# A nanobody against the ATP synthase epsilon chain

The starting design was a 126-residue nanobody set against the ATP synthase epsilon chain from Bacteroidota.

Target sequence: MSLQLQIITPEQVIFDAEVDSVVVPGKKGRFQILTNHAPIVSTLETGKIEIISRTNQPISLDKSLLELSPADDKVLVLNVTGGILEFNNNKCIILAD

Starting nanobody: QVQLVESGGGLVQAGGSLRLSCAVSGRTSSIAFVGWFRQAPGKEREFVAGISWKSGNMYVADSAKGRFTISRDNAKNSVYLQMDSLKPEDTALYYCAAQDASSYGSLASPDAFDYWGQGTQVTVSS

The predicted pose of the binder on its target:
């Protein structure tokens, strides 16, 4: 099962694809969102967003800030200074700073 | 060391197809990611498509979406770029490049790639 993840900065949409999960730097610590997670709105701290994907479809990647995790090449990393996350009905939207 | 050798370039009419190959040799166990970049005259190198070495996760630039397909043959340590519906704007020198597992950097930035091939020319005539 997968969730739809969209990550947006003021300048552009930098990620929009189905993924397995996302790990974000919340105010009370890092937390993971999987499919069927309860609805949540959360403020993000400075840190890393980790995107875990095993898709068989190409992910669009243009002038991206995304990096490959040195620990696991199924994981993409985005460094953020903050933002807001909303999750509902298996769609995660992150407004990243 | 890692060596990358591209092949498959050439002259093709608009609307045609080409298949580029990148043979990867040497210490291939240290490779994290293999990508294709292209450079048109007077322009900077730009990301076209890439593939994670172990997982096989695939990535494409928006300009190539729906037209180019990246794949890997694990047995041959080779990465392929199938280019369909070619346009004159796709004319460029195409490079295969690889990131070492010890490197950090953007998957779409040439600066993050440690190993480069010599390039193969693709020319699309109208």
């Amino acid at each position: 099962m997968s969730l739809q993840l969209q990550i947006i900065t003021p300048e552009q949409v930098i990620f929009d694809a189905e993924v397995d999960s996302v790990v974000v730097p919340g105010k009370k610590g890092r937390f993971q969102i999987l499919t069927n997670h309860a609805p949540i709105v959360s403020t993000l701290e400075t840190g890393k967003i980790e995107i875990i994907s095993r898709t068989n479809q190409p992910i669009s990647l243009d002038k991206s800030l995304l990096e490959l995790s040195p620990a696991d090449d199924k994981v993409l990393v985005l460094n953020v200074t903050g933002g807001i996350l909303e999750f509902n009905n298996n769609k995660c939207i992150i407004l990243a700073d | 060391q890692v060596q990358l050798v591209e092949s498959g370039g050439g002259l093709v009419q608009a609307g045609g197809s080409l298949r580029l190959s990148c043979a990867v040799s040497g210490r291939t166990s240290s490779i994290a990611f293999v990508g294709w970049f292209r450079q048109a005259p007077g322009k900077e190198r730009e990301f076209v498509a890439g593939i994670s070495w172990k997982s096989g996760n695939m990535y494409v630039a928006d300009s190539a979406k729906g037209r180019f397909t990246i794949s890997r043959d694990n047995a041959k340590n080779s990465v392929y770029l199938q280019m369909d519906s070619l346009k004159p704007e796709d004319t460029a020198l195409y490079y295969c490049a690889a990131q070492d597992a010890s490197s950090y950097g953007s998957l779409a930035s040439p600066d993050a790639f440690d190993y480069w091939g010599q390039g193969t020319q693709v020319t699309v005539s109208s």

Numbering runs sequentially along each chain, and residues are the binder's unless assigned to the target. All structures and binding changes here were computed, not measured.

CDR2 hydrogen-bonded to target Asp73, while Met58 and framework Val60 paired backbones with the target strand at Ile59 and Leu61. From CDR3, Tyr104 rested on target Pro70, and Leu107 lay against target Leu61, Glu67 and Leu68.

## CDR3 and the target's 64–70 loop

The first trial, Ser103Arg, replaced a serine with no steady target contact. The mutant was predicted to attach more firmly and was kept. Arg103 only grazed target Pro70, but neighboring Tyr104 gained packing on target Glu67, Ser69 and Val77, while Leu107 lost Glu67. The benefit may have been indirect, through a resettled loop.

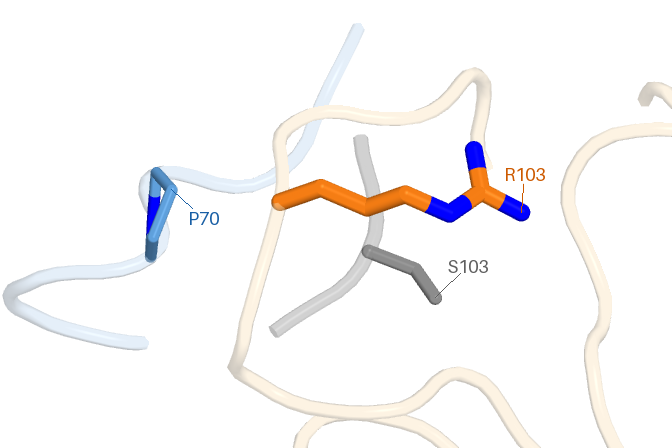
Ser103Arg near target Pro70, with the old side chain gray, the new one orange and target residues blue. The close-ups each come from a single predicted structure, whose polar contacts are dashed; the discussion ignores those that don't recur across predictions.

Next came Lys54Arg + Ser106Arg. The backbone of Lys54 hydrogen-bonded to target Asp73, and Ser106 touched target Ser64 and bonded to its backbone. Computed binding came out stronger than for the best design so far, and both mutations were carried forward. Arg54 preserved the backbone bond, while Arg106 traded Ser64 for packing on target Leu65 and Glu67. Arginine may suit this acidic neighborhood, though neither mutation was tested alone.

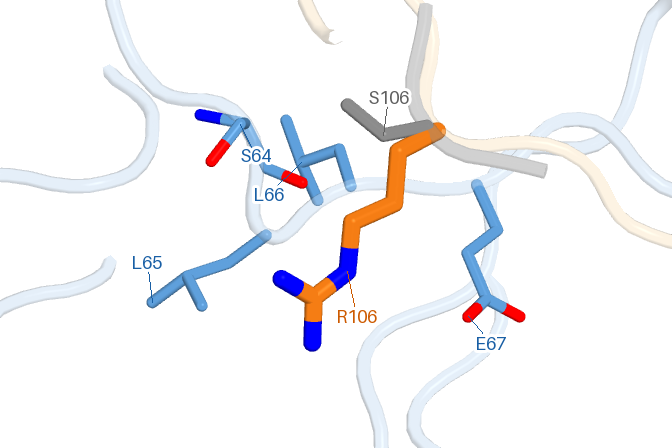
Ser106Arg beside target Ser64, Leu65, Leu66 and Glu67.

## CDR2 and the glycine of CDR3

Ser52Ala + Asn57Phe removed two hydrogen-bonding side chains, which had reached the backbones of target Asp73 and Ser53, respectively. The pair diminished predicted affinity and was dropped. Ala52 touched target Leu68 and Asp73, and Phe57 lay against target residues 53–55 and Lys74. Ser55 lost two hydrogen bonds as well, so the added packing probably failed to repay the lost polar contacts.

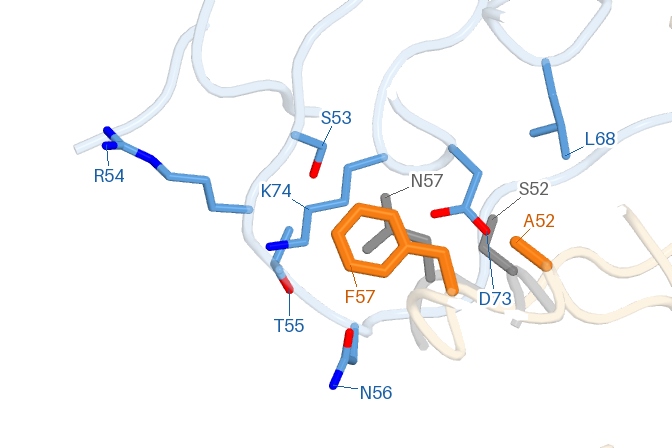
Asn57Phe and Ser52Ala among target Ser53, Arg54, Thr55, Leu68, Asp73 and Lys74.

In Tyr59Phe + Gly105His, the original tyrosine sat on target Ile59, Leu61 and Leu76, and the glycine shared a backbone hydrogen bond with target Leu68. Modelled affinity went down, and the pair was set aside. Both new residues retained those contacts, though Ser55 lost a bond to target Arg54. The contacts offered no clear explanation.

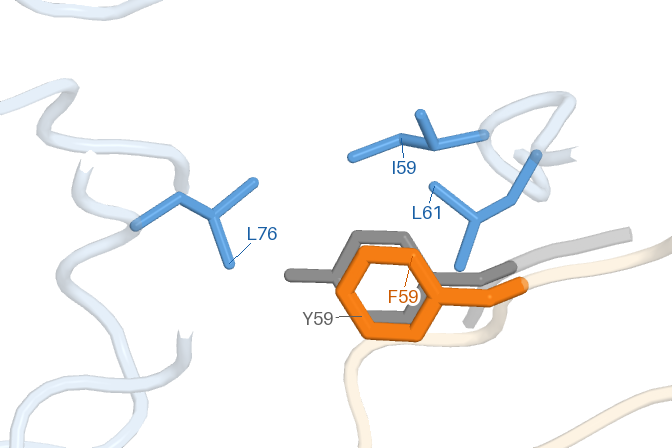
Tyr59Phe against target Ile59, Leu61 and Leu76.

Gly105Ser alone added a small side chain at the backbone link to target Leu68. Next to the best design so far, this variant was predicted to bind far worse and was discarded. It could not be placed reliably on the target. Glycine permits backbone angles that other residues resist, and this loop may need them.

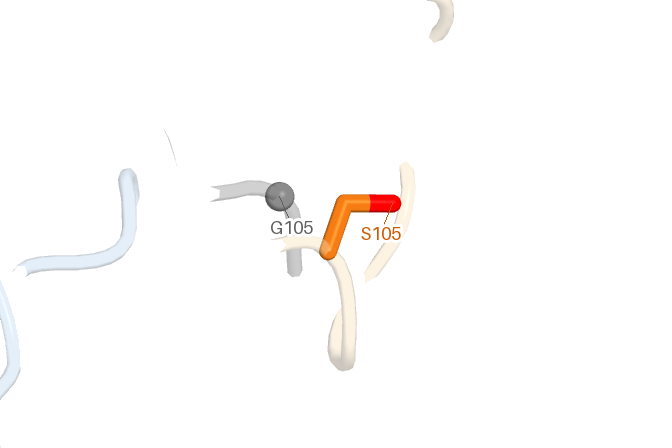
Gly105Ser laid onto the earlier design's pose, with no target residue close enough to be drawn.

Ser52Asn lengthened the side chain that touched target Asp73 and bonded to its backbone. This binder was expected to attach far less firmly and was not kept. No dependable bound arrangement emerged, perhaps because asparagine was too bulky here.

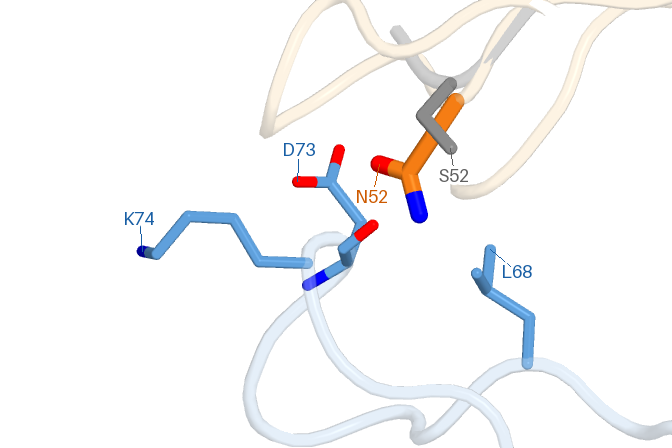
Ser52Asn laid onto the earlier design's pose, near target Leu68, Asp73 and Lys74.

Asn57Phe + Gly105Ser revisited the residues bonded to the backbones of target Ser53 and Leu68. Predicted binding came out weaker, so neither mutation stayed. Phe57 packed on target Ser53, Arg54 and Lys74, and Ser55 again lost two hydrogen bonds, suggesting that the ring disturbed CDR2. Ser105 held its backbone bond this time, so serine did not always prevent a stable pose.

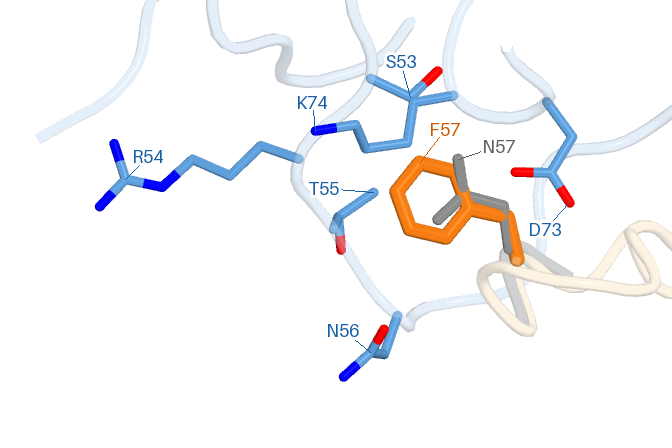
Asn57Phe near target Ser53, Arg54, Asp73 and Lys74.

Ser52Ala + Ala112Asp removed the hydroxyl bonded to target Asp73 and changed a CDR3 residue with no steady target contact. The combination enhanced predicted affinity and became the best design so far. Ala52 still touched Asp73, Asp112 made no lasting contact, and Ser55 lost its bond to target Arg54. The contacts did not explain the gain, and neither mutation can take sole credit, but the hydroxyl appeared dispensable.

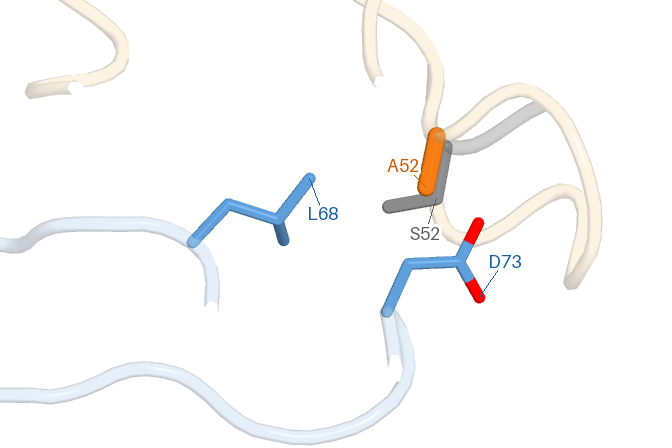
Ser52Ala beside target Leu68 and Asp73.

Ala52Lys then put a long, positive side chain where alanine touched target Asp73. Computed affinity fell sharply, and alanine stayed. Lys52 reached target Leu68 and bonded to the backbones of target Asp73 and Val75, but Ser55 lost its bond to the Asp73 backbone, and Met58 lost target Gln57. As with asparagine, crowding was a plausible cause, despite the new contacts.

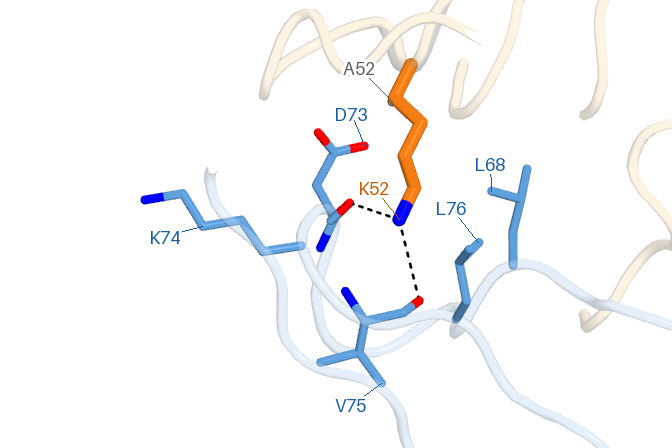
Ala52Lys among target Leu68, Asp73, Lys74, Val75 and Leu76.

## Around target Leu68 and Pro70

Arg103Leu replaced an arginine that only brushed target Leu68 and Pro70. The variant was predicted to bind worse than the best design so far, so arginine remained. Leu103 also made little contact, just skimming Pro70. Arginine had now outperformed both serine and leucine, possibly through longer-range attraction to the target's acidic residues.

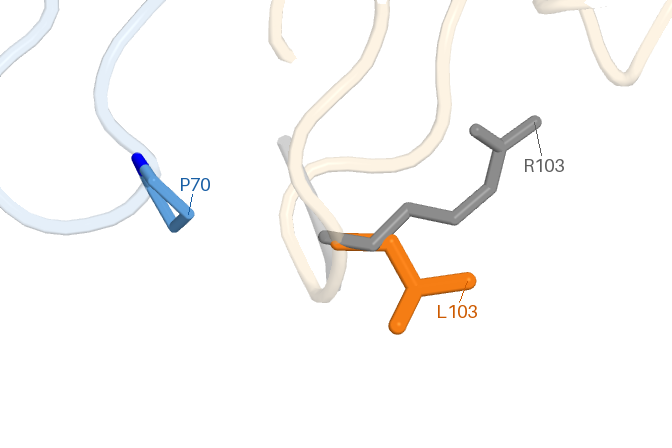
Arg103Leu near target Pro70.

Trp53His + Tyr104Arg exchanged two aromatics: Trp53 scarcely reached target Asp73, whereas Tyr104 covered target Glu67, Ser69, Pro70 and Val77. The mutant was expected to attach less firmly and was dropped. His53 gained a backbone bond to Asp73, but Arg104 kept only Pro70. Gly105 also lost its bond to target Leu68, and Leu107 lost target Leu76. The tyrosine's broad face may have been steadying CDR3.

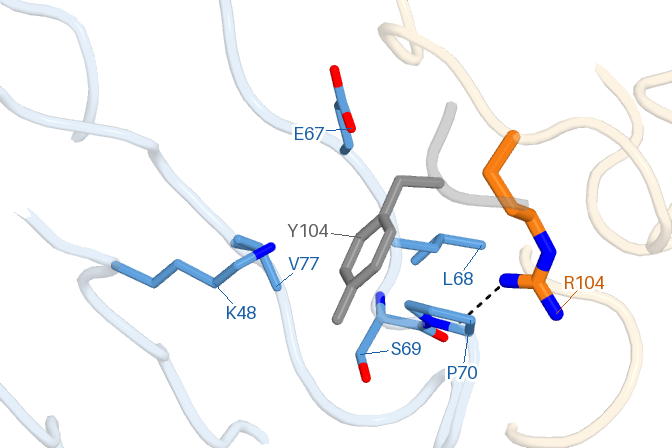
Tyr104Arg with target Glu67, Leu68, Ser69, Pro70 and Val77.

Phe33Leu + Leu107His altered two residues touching target Leu68. Leu107 also packed on target Leu61, Glu67 and Leu76 and shared a backbone bond with target Leu66. Modelled binding came out far weaker, and both were discarded. Leu33 still met Leu68, but His107 retained only Leu61 and Leu68, losing the backbone bond. A polar ring probably suited this leucine patch poorly, although Phe33Leu may have contributed.

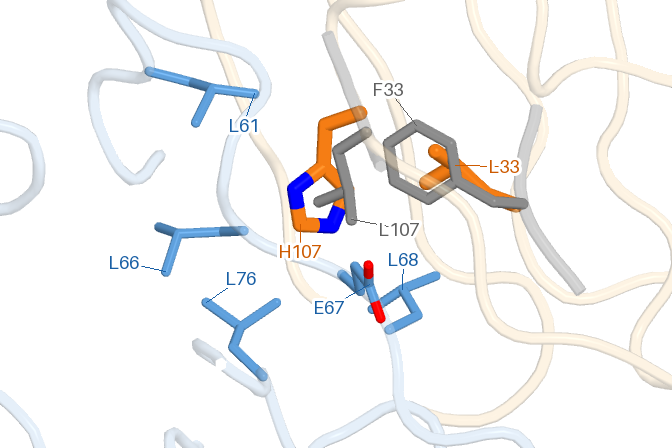
Leu107His and Phe33Leu against target Leu61, Leu66, Glu67, Leu68 and Leu76.

In Ala32Arg + Arg106Tyr, the original alanine lay just within reach of target Leu68 and Asp73, and the arginine rested on target Glu67. The pair reduced predicted affinity and was left behind. Arg32 packed on Leu68, and Tyr106 on target Leu65 and Glu67. The Gly105 backbone bond shifted from Leu68 to Glu67, while Tyr104 and Leu107 each lost a contact, suggesting a less snug CDR3.

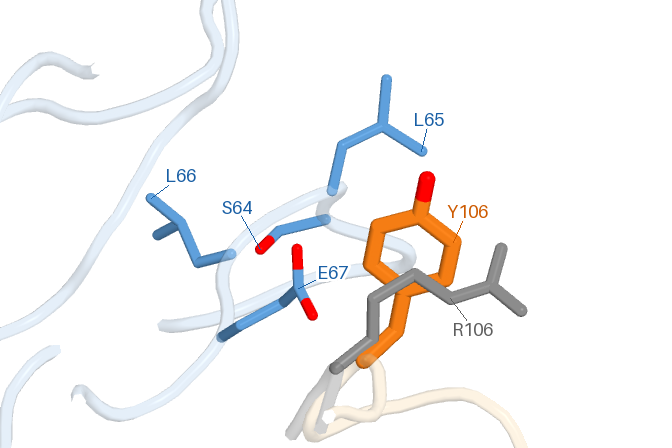
Arg106Tyr beside target Ser64, Leu65, Leu66 and Glu67.

Gly105Ile placed a branched side chain at the backbone link to target Leu68. Computed affinity dropped steeply, and glycine stayed. Ile105 kept the bond and added packing on Leu68, while Ala108 gained target Ser64. Contacts alone did not explain the loss, which again hinted at backbone strain.

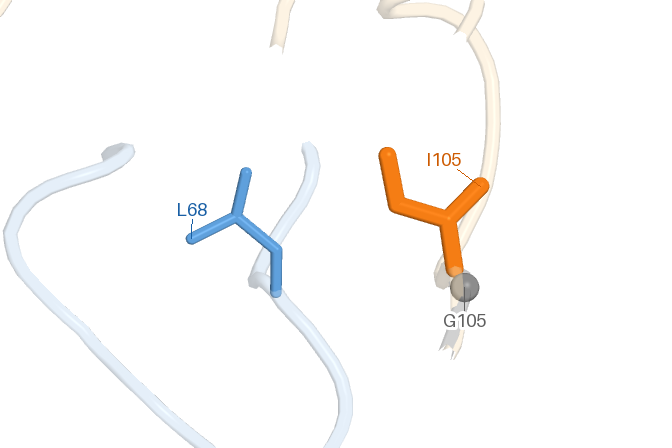
Gly105Ile next to target Leu68.

## The target's leucine patch

Tyr59Pro + Gly105Leu changed both the ring lying on target Ile59, Leu61 and Leu76 and the glycine bonded to target Leu68. This variant was predicted to bind far worse than the best design so far and was not kept. No trustworthy pose was found. Proline could have distorted the paired strand, leucine could have strained CDR3, or both.

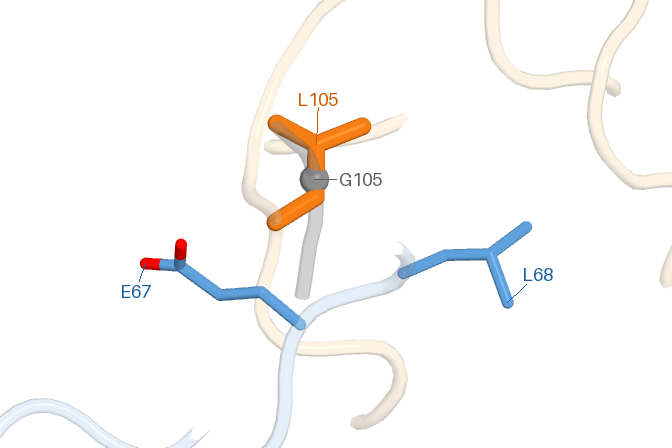
Gly105Leu laid onto the earlier design's pose, near target Glu67 and Leu68.

Leu107Val shortened the side chain touching target Leu61, Glu67, Leu68 and Leu76. The binder was expected to attach about as firmly as before, and leucine was retained. Val107 packed only on Leu68 but, unlike histidine, preserved the backbone bond to target Leu66. That bond and a nonpolar side chain may matter more than reach.

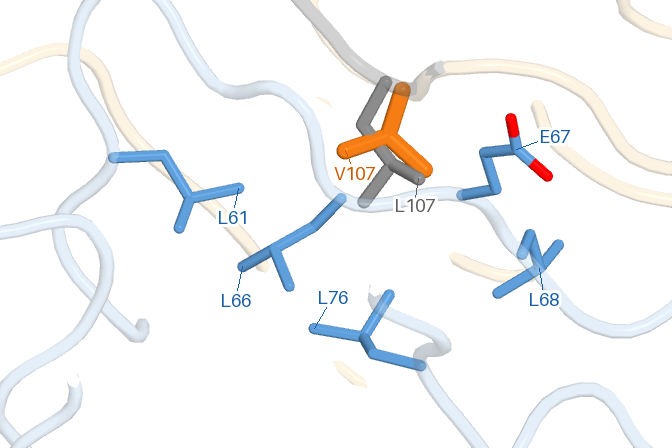
Leu107Val with target Leu61, Leu66, Glu67, Leu68 and Leu76.

## The whole interface

The best design overall carried Ser52Ala + Lys54Arg + Ser103Arg + Ser106Arg + Ala112Asp. It was predicted to bind far better than the start, with a confidently modelled interface.

Final nanobody: QVQLVESGGGLVQAGGSLRLSCAVSGRTSSIAFVGWFRQAPGKEREFVAGIAWRSGNMYVADSAKGRFTISRDNAKNSVYLQMDSLKPEDTALYYCAAQDASRYGRLASPDDFDYWGQGTQVTVSS

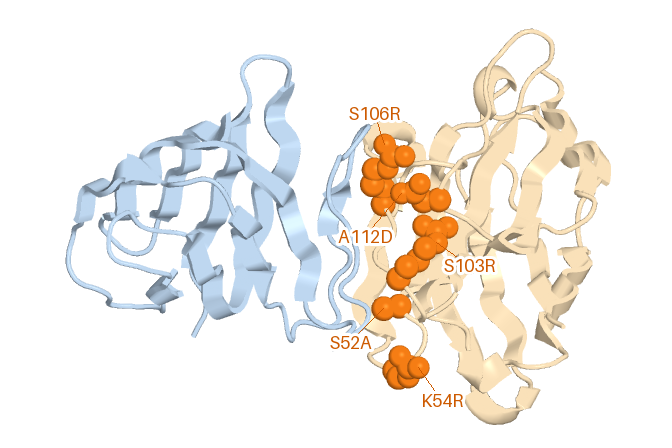
The final complex, with the target pale blue, the binder pale orange and side chains that differ from the start as orange spheres.

The predictions favor a binder that pairs backbones with this target, through Met58 and Val60 at target Ile59 and Leu61, and through Gly105 and Leu107 at target Leu68 and Leu66. Around those bonds, they favor Tyr59 and a nonpolar residue at 107 on the target's leucines, with Tyr104 spread over target Pro70 and its neighbors. CDR2 fared best with a small residue at 52, Ser55 bonded to target Asp73, and Asn57 bonded to target Ser53. Arginine was preferred at 103 and, on evidence from paired mutations only, at 106.

The predictions argue against bulk at 52 and any of the tested replacements for Gly105, and more tentatively against phenylalanine at 57, proline at 59, arginine at 104 and histidine at 107. Extra contacts were a poor guide when they came at the expense of existing hydrogen bonds.